# Editing a minibinder against a GatB/YqeY domain-containing protein

The target is a GatB/YqeY domain-containing protein: MPVRQALRDDLKKALKERDKTATATIRSALAAIANAEAVPVPDDSQALPLGTVGLSSDVERRALDPEDVREILRAEAAERRTALAEYQRAGQQAMAERMRAELQVLARYVEPEEGRPS

Starting binder: SDDDEEISKELIQEIIEILEELLEAIEKNPKVNYDFAKEFLEIIAEIAKEYDEDLGELFRKYIYDPNIIESLKILIKFFSKKKKEKEEEED

Predicted structure:
Amino acid sequence: MPVRQALRDDLKKALKERDKTATATIRSALAAIANAEAVPVPDDSQALPLGTVGLSSDVERRALDPEDVREILRAEAAERRTALAEYQRAGQQAMAERMRAELQVLARYVEPEEGRPS
Amino acid sequence: SDDDEEISKELIQEIIEILEELLEAIEKNPKVNYDFAKEFLEIIAEIAKEYDEDLGELFRKYIYDPNIIESLKILIKFFSKKKKEKEEEED
């Protein structure tokens, strides 16, 4: 899955470069992808024995193809475009600048497909 | 090249902050956030391995530990100690 791998590689680069905006954005993207894979199960078993919490068998998984991943990332971008518009209307320029920078990070993965050339 | 140097204390601090955020997320909803924490630990393990293979193995040990909350606490304490060791070396 080239988009997820690109996110992983870019997270490592962002951490090394101390790029906090890219780090936070890519972290959120990977979390959204992981959460989409981890479909919650009914909550009958919250009283699990100590040491079994968080086993992957406790959460149904959904296989994601490249289109699923792009849809998740588009949703992440849409939330930020909404927040950007709100910050702009409120005159909060620092938060608006942050949202613009995060949107530029996400755009790398949503529109340009680096592995697309044949 | 600086690629062979030990992990910087600034990067150690960023790892600690991420581990603390993962711990909080897991404590709120462990069933949903377990796979997120595991994926992040794998990414951090890949970074750590570039600096020290023993660090990479440490992360792998705790990624497969079913008690993810305790594993995160152990990793946070480990990197906090490593950061202090780096600060002492710069004195």

All structures and binding effects described here are predicted by computation, not measured in a laboratory.

## E10Q, E46P and E50W

Do E10Q, E46P and E50W favour binding or disfavour it?

They are predicted to disfavour it, so the starting binder remains the working design. Originally, binder Glu10 rests against target Arg18, while binder Glu46 and Glu50 form salt bridges with target Lys12 and Lys16. The variant cannot be placed reliably. Lost charge pairs or a proline disrupting helix 2 could be responsible.

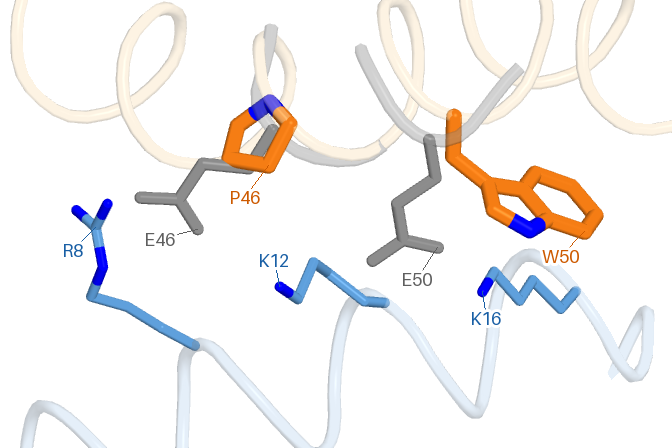
E50W and E46P laid onto the earlier pose, with old side chains gray, new ones orange, and target Arg8, Lys12 and Lys16 blue. Throughout, dashed lines are the polar contacts of just the one model drawn; some don't hold up in repeat predictions, and the text doesn't count them.

## D35Y and I43V

Which way do D35Y and I43V shift affinity?

Neither way; predicted affinity is about the same, and they are not kept. On helix 2, binder Asp35 grazes target Ala34, whereas tyrosine reaches target Ala38 and Val59, hydrogen-bonding to the latter's backbone. Binder Val43 keeps isoleucine's contacts with target Arg8, Leu11 and Lys12. The pose shifts, and losses elsewhere may offset the gains.

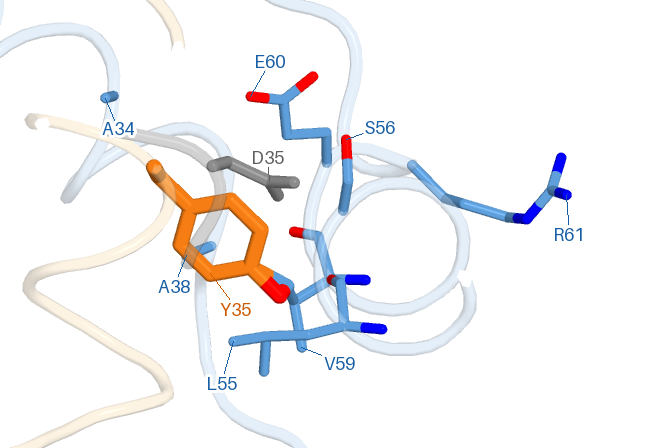
D35Y near target Ala34, Ala38 and Val59.

## Y51H

In which direction does Y51H push binding?

Nowhere much; modelled binding stays put, as does the working design. Neither ring at this helix 2 position holds a lasting target contact, which probably explains the indifference.

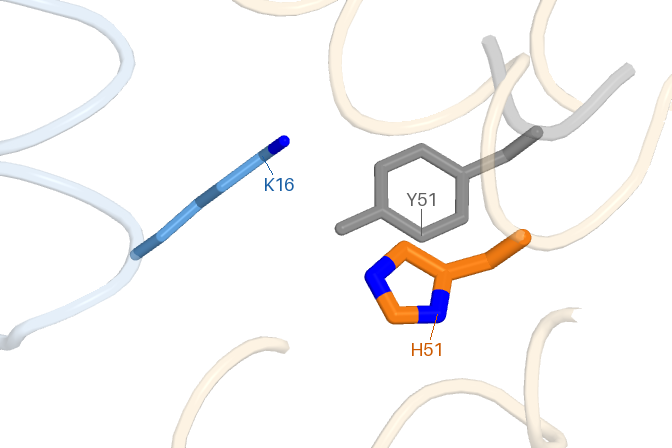
Y51H with target Lys16.

## I18V, K31G and D35N

How do I18V, K31G and D35N affect the favourability of binding?

It is predicted to rise, and this becomes the working design. On helix 1, binder Val18 only brushes target Leu15 and Arg27, where isoleucine sat snugly. Binder Gly31 gives up lysine's salt bridge with target Asp43, and binder Asn35 skims target Ala34 and Ala38.

These faint contacts do not explain the gain. It may come from the shifted pose, in which binder Glu14 and Glu17 both pair with target Lys20, but no single edit can take the credit.

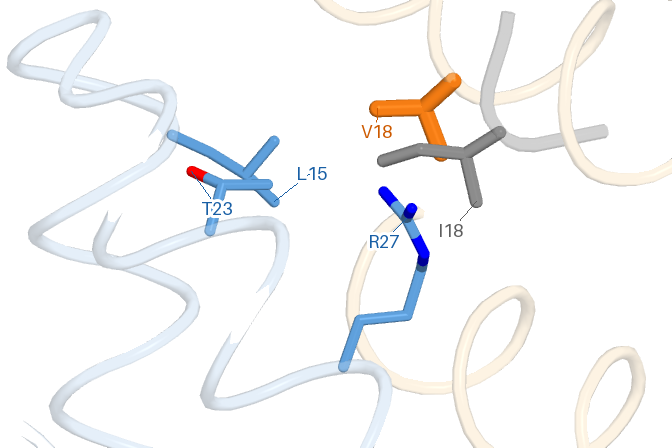
I18V near target Leu15, Thr23 and Arg27.

## F40Q and E42M

Would F40Q with E42M hurt the binder's grip?

No, binding is expected to hold steady, though neither helix 2 edit is kept. Binder Phe40 lies against target Leu11 and Arg27; glutamine loses the leucine but hydrogen-bonds to the arginine, perhaps an even trade. Binder Met42 forfeits only glutamate's glancing contact with target Arg8.

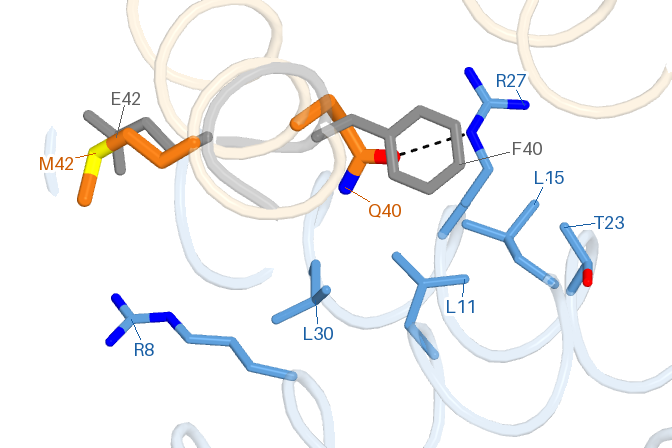
F40Q and E42M with target Arg8, Leu11 and Arg27.

## I47V

Plainly, does I47V help or harm binding?

It helps in the prediction and joins the working design. On helix 2, binder Ile47 contacts target Lys12 and Leu15; valine keeps both and adds target Lys16. The smaller hydrophobic side chain may let the helix settle better against the leucine and the lysines' carbon chains.

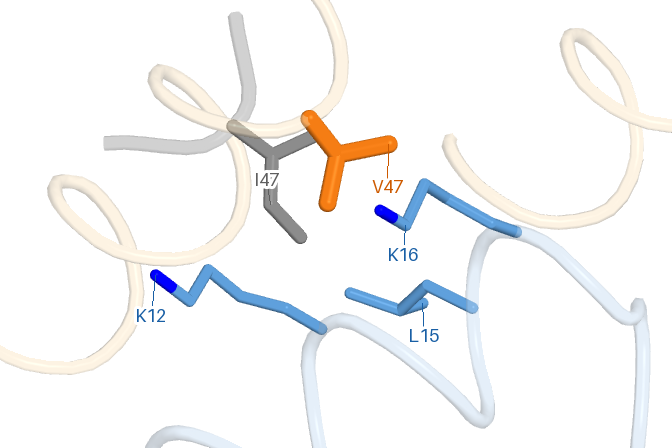
I47V with target Lys12, Leu15 and Lys16.

## E14K

Does E14K favour or disfavour binding?

It strongly disfavours predicted binding and is dropped. On helix 1, binder Glu14 forms a salt bridge with target Lys20, whereas lysine merely leans on target Arg18. As the pose shifts, binder Glu17 loses target Lys20 and binder Val47 loses target Leu15. Repulsion from this positively charged patch is the likely cause.

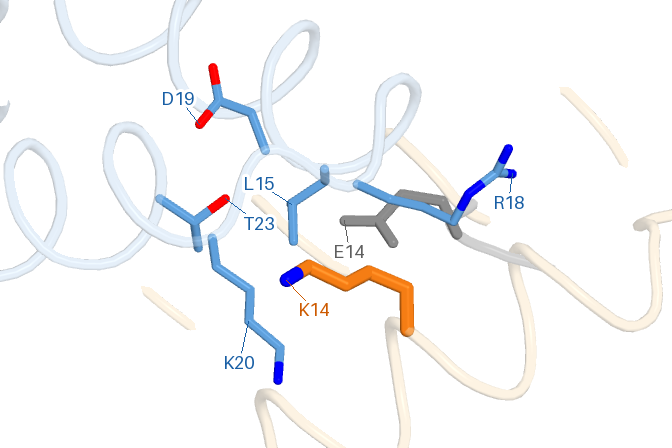
E14K near target Arg18, Asp19 and Lys20.

## E17T

Where does E17T move affinity?

Predicted affinity is essentially unchanged, and the working design stands. Binder Glu17, on helix 1, pairs with target Lys20, while threonine finds no stable partner. That bridge seems dispensable, perhaps because binder Glu14 already engages the same lysine.

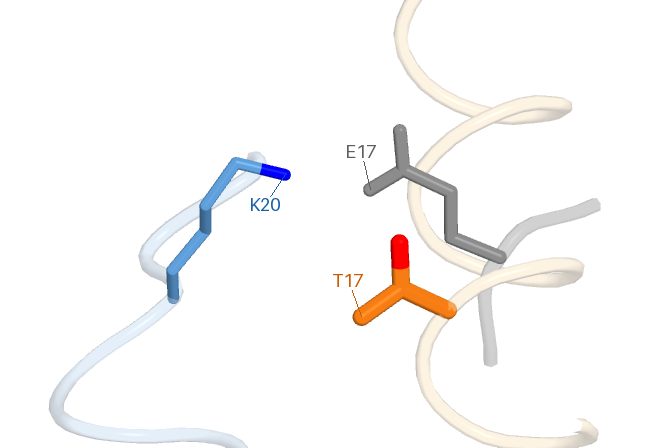
E17T with target Lys20.

## F36Y, E39Q and E50W

In which direction do F36Y, E39Q and E50W push binding?

Sharply downward in the prediction, so none is kept. Beforehand, binder Phe36 nestles against target Leu30, Ala31 and Ala34, binder Glu39 bridges target Arg4 and Arg8, and binder Glu50 pairs with target Lys16. The variant has no trustworthy bound arrangement. Removing two acids from helix 2 or bringing a hydroxyl to a nonpolar patch could hurt, but the effects cannot be separated.

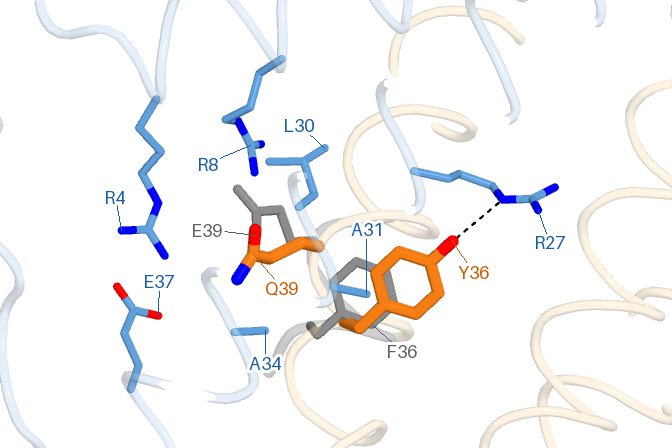
F36Y and E39Q with target Arg4, Arg8, Leu30, Ala31 and Ala34.

## V18W and I43D

What do V18W and I43D do to the favourability of binding?

It is computed to fall, and both are discarded. Binder Trp18 extends valine's contact with target Leu15 to target Leu11, Thr23 and Arg27. Binder Asp43 gains a salt bridge with target Arg8 but loses isoleucine's contact with target Leu11. Tryptophan's bulk, or a charge beside that leucine, may cost more than the new contacts return.

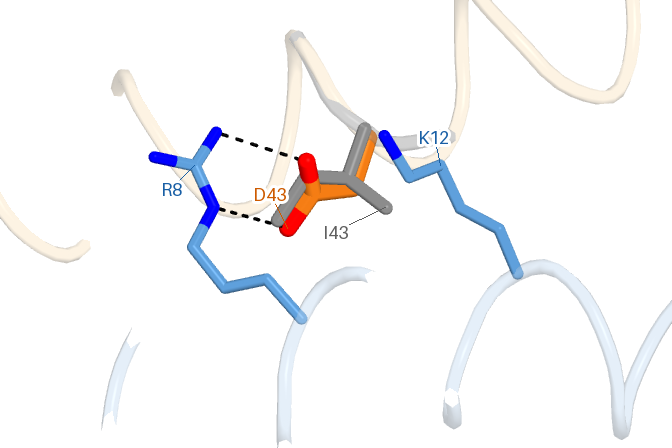
I43D with target Arg8 and Lys12, the old binder laid onto the new pose.

## E14Y and F78L

Would E14Y with F78L weaken the binder's grip?

No, the modelled grip improves, and both enter the working design. Binder Tyr14 trades glutamate's salt bridge for a seat against target Leu15, Arg18 and Lys20. It also hydrogen-bonds to target Thr23 and the backbone of target Asp19 and Lys20. A ring tipped with a hydroxyl suits such a mixed surface. Binder position 78, on helix 4, makes no persistent target contact either way, though an indirect contribution remains possible.

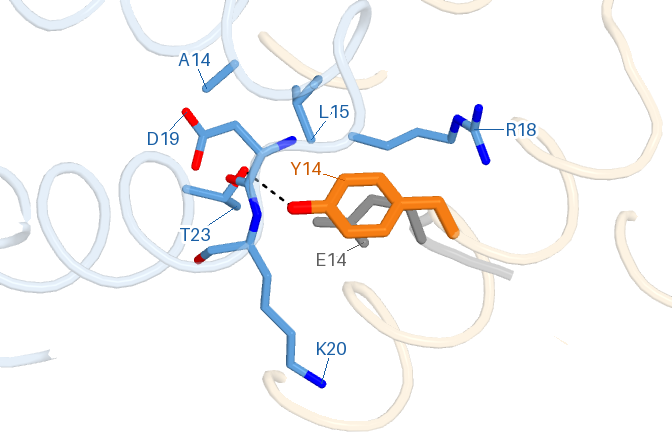
E14Y with target Leu15, Arg18, Asp19, Lys20 and Thr23.

## F36G

Is F36G a help or a harm to binding?

A predicted help, and it is carried forward. On helix 2, binder Phe36 presses against target Arg27, Leu30 and Ala31, while glycine scarcely reaches target Ala31 and Ala34. Target Arg27 loses its bridge with binder Glu21 but gains packing from binder Leu22 and a hydrogen bond from binder Asn33. Binder Asn35 also hydrogen-bonds to the target's own Asn35. Removing the ring may give these neighbours room to engage.

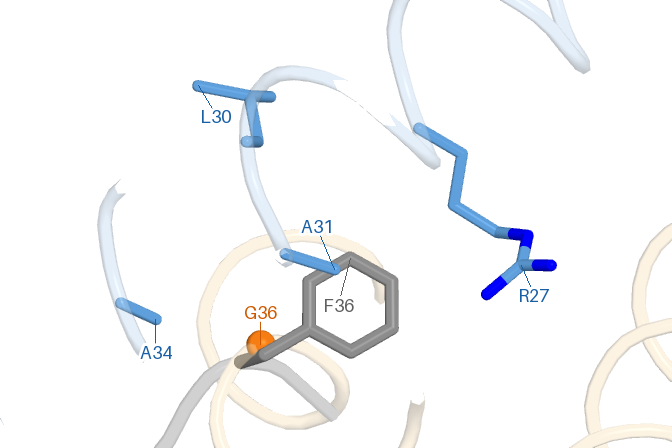
F36G with target Arg27, Leu30, Ala31 and Ala34.

## Y14D

Does Y14D work for binding or against it?

Against it, by prediction, so tyrosine stays. Binder Asp14 forms salt bridges with target Arg18 and Lys20 but surrenders the ring's packing and hydrogen bonds. Matching the charge here appears to be worth less than fitting the surface.

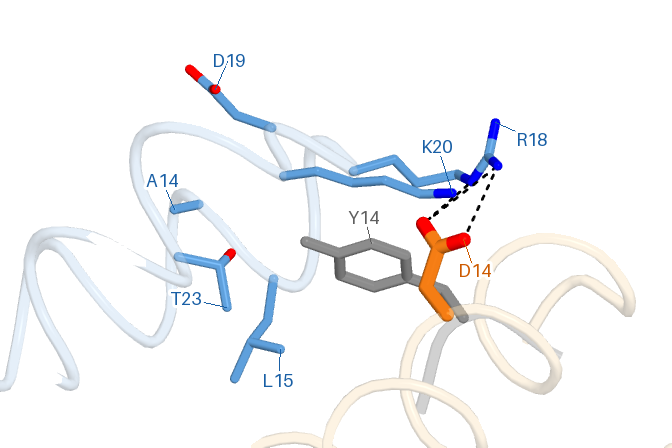
Y14D near target Leu15, Arg18, Lys20 and Thr23.

## F40W

Which way does F40W shift affinity?

Downward; predicted affinity drops, and phenylalanine stays. Binder Phe40 contacts target Leu11, Thr23 and Arg27, but tryptophan keeps only the arginine. Glutamine also lost the leucine in an earlier design without a net penalty, so bulk is the likelier problem. The pose shifts, separating binder Val18 from target Thr23 and binder Leu22 from target Arg27.

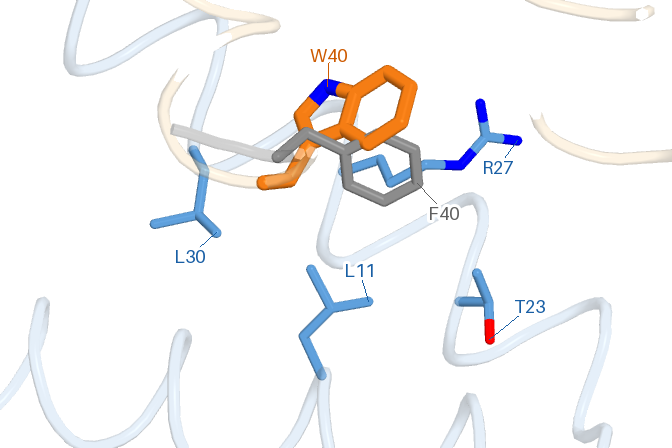
F40W with target Leu11, Thr23, Arg27 and Leu30.

## L22D and N33R

Where do L22D and N33R push binding?

Downward in the model, and neither is kept. On helix 1, binder Asp22 replaces leucine's packing against target Arg27 with a salt bridge. On helix 2, binder Arg33 loses asparagine's hydrogen bond to that same residue. The new charge pair apparently cannot cover these losses and others, including binder Tyr14's bond to the backbone of target Lys20.

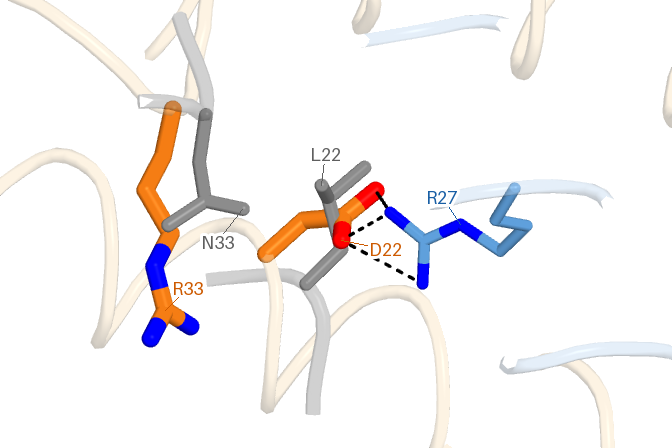
N33R and L22D with target Arg27.

## L22I and I26V

How does the favourability of binding respond to L22I and I26V?

It is predicted to be largely unaffected, so the working design stands. Binder Ile22 meets target Arg27 more lightly than leucine does, and binder position 26, also on helix 1, has no steady partner before or after. Binder Tyr14 loses its bonds to the target backbone, but new salt bridges to target Lys20 and Arg27 may compensate.

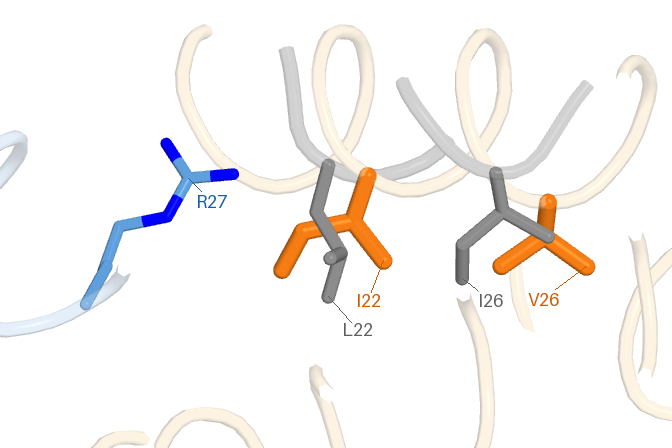
L22I and I26V with target Arg27.

## E46V

Would E46V loosen the binder's grip?

No, binding is expected to hold about level, and the edit is not adopted. On helix 2, binder Val46 still lies against target Lys12 but lacks glutamate's salt bridge, suggesting that this charge pair adds little.

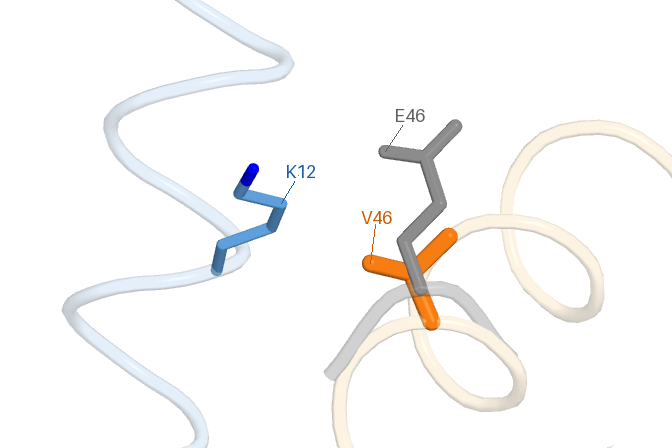
E46V with target Lys12.

## What does this target want from a binder?

The best design carries E14Y, I18V, K31G, D35N, F36G, I47V and F78L, and its predicted binding is far better than the starting binder's.

Final sequence: SDDDEEISKELIQYIIEVLEELLEAIEKNPGVNYNGAKEFLEIIAEVAKEYDEDLGELFRKYIYDPNIIESLKILIKLFSKKKKEKEEEED

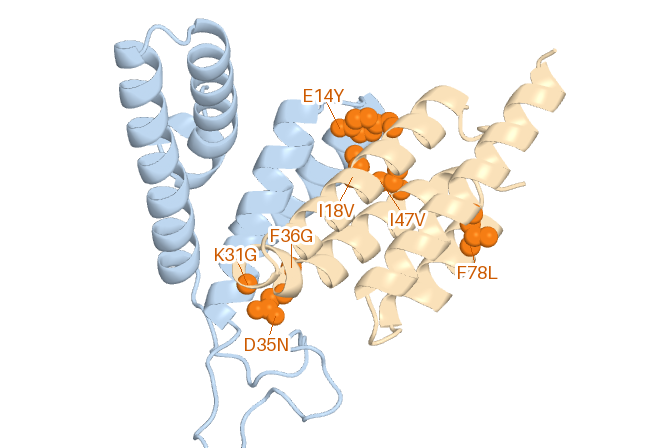
The final complex, with the target pale blue, the binder pale orange, and side chains that differ from the start as orange spheres.

The predictions favour tyrosine at binder position 14, combining packing with hydrogen bonds around the target's Arg18–Asp19 loop. They also favour a hydrophobic face of binder Val18, Leu22, Phe40, Ile43, Ile44 and Val47, covering target Leu11, Leu15, Thr23 and nearby basic side chains. Glycine is preferred to phenylalanine at binder position 36, with binder Asn33 and Asn35 supplying hydrogen bonds nearby.

Binder Glu21, Glu39, Glu46 and Glu50 meet the target's positive charges, although the acids at binder positions 17 and 46 each look replaceable. The predictions argue against lysine or aspartate at binder position 14 and tryptophan at 40. Binder Trp18, Asp22, Arg33, Asp43, Pro46 and Trp50 are suspect too, but appear only alongside other edits. Overall, the predictions favour a close fit over extra bulk or additional salt bridges.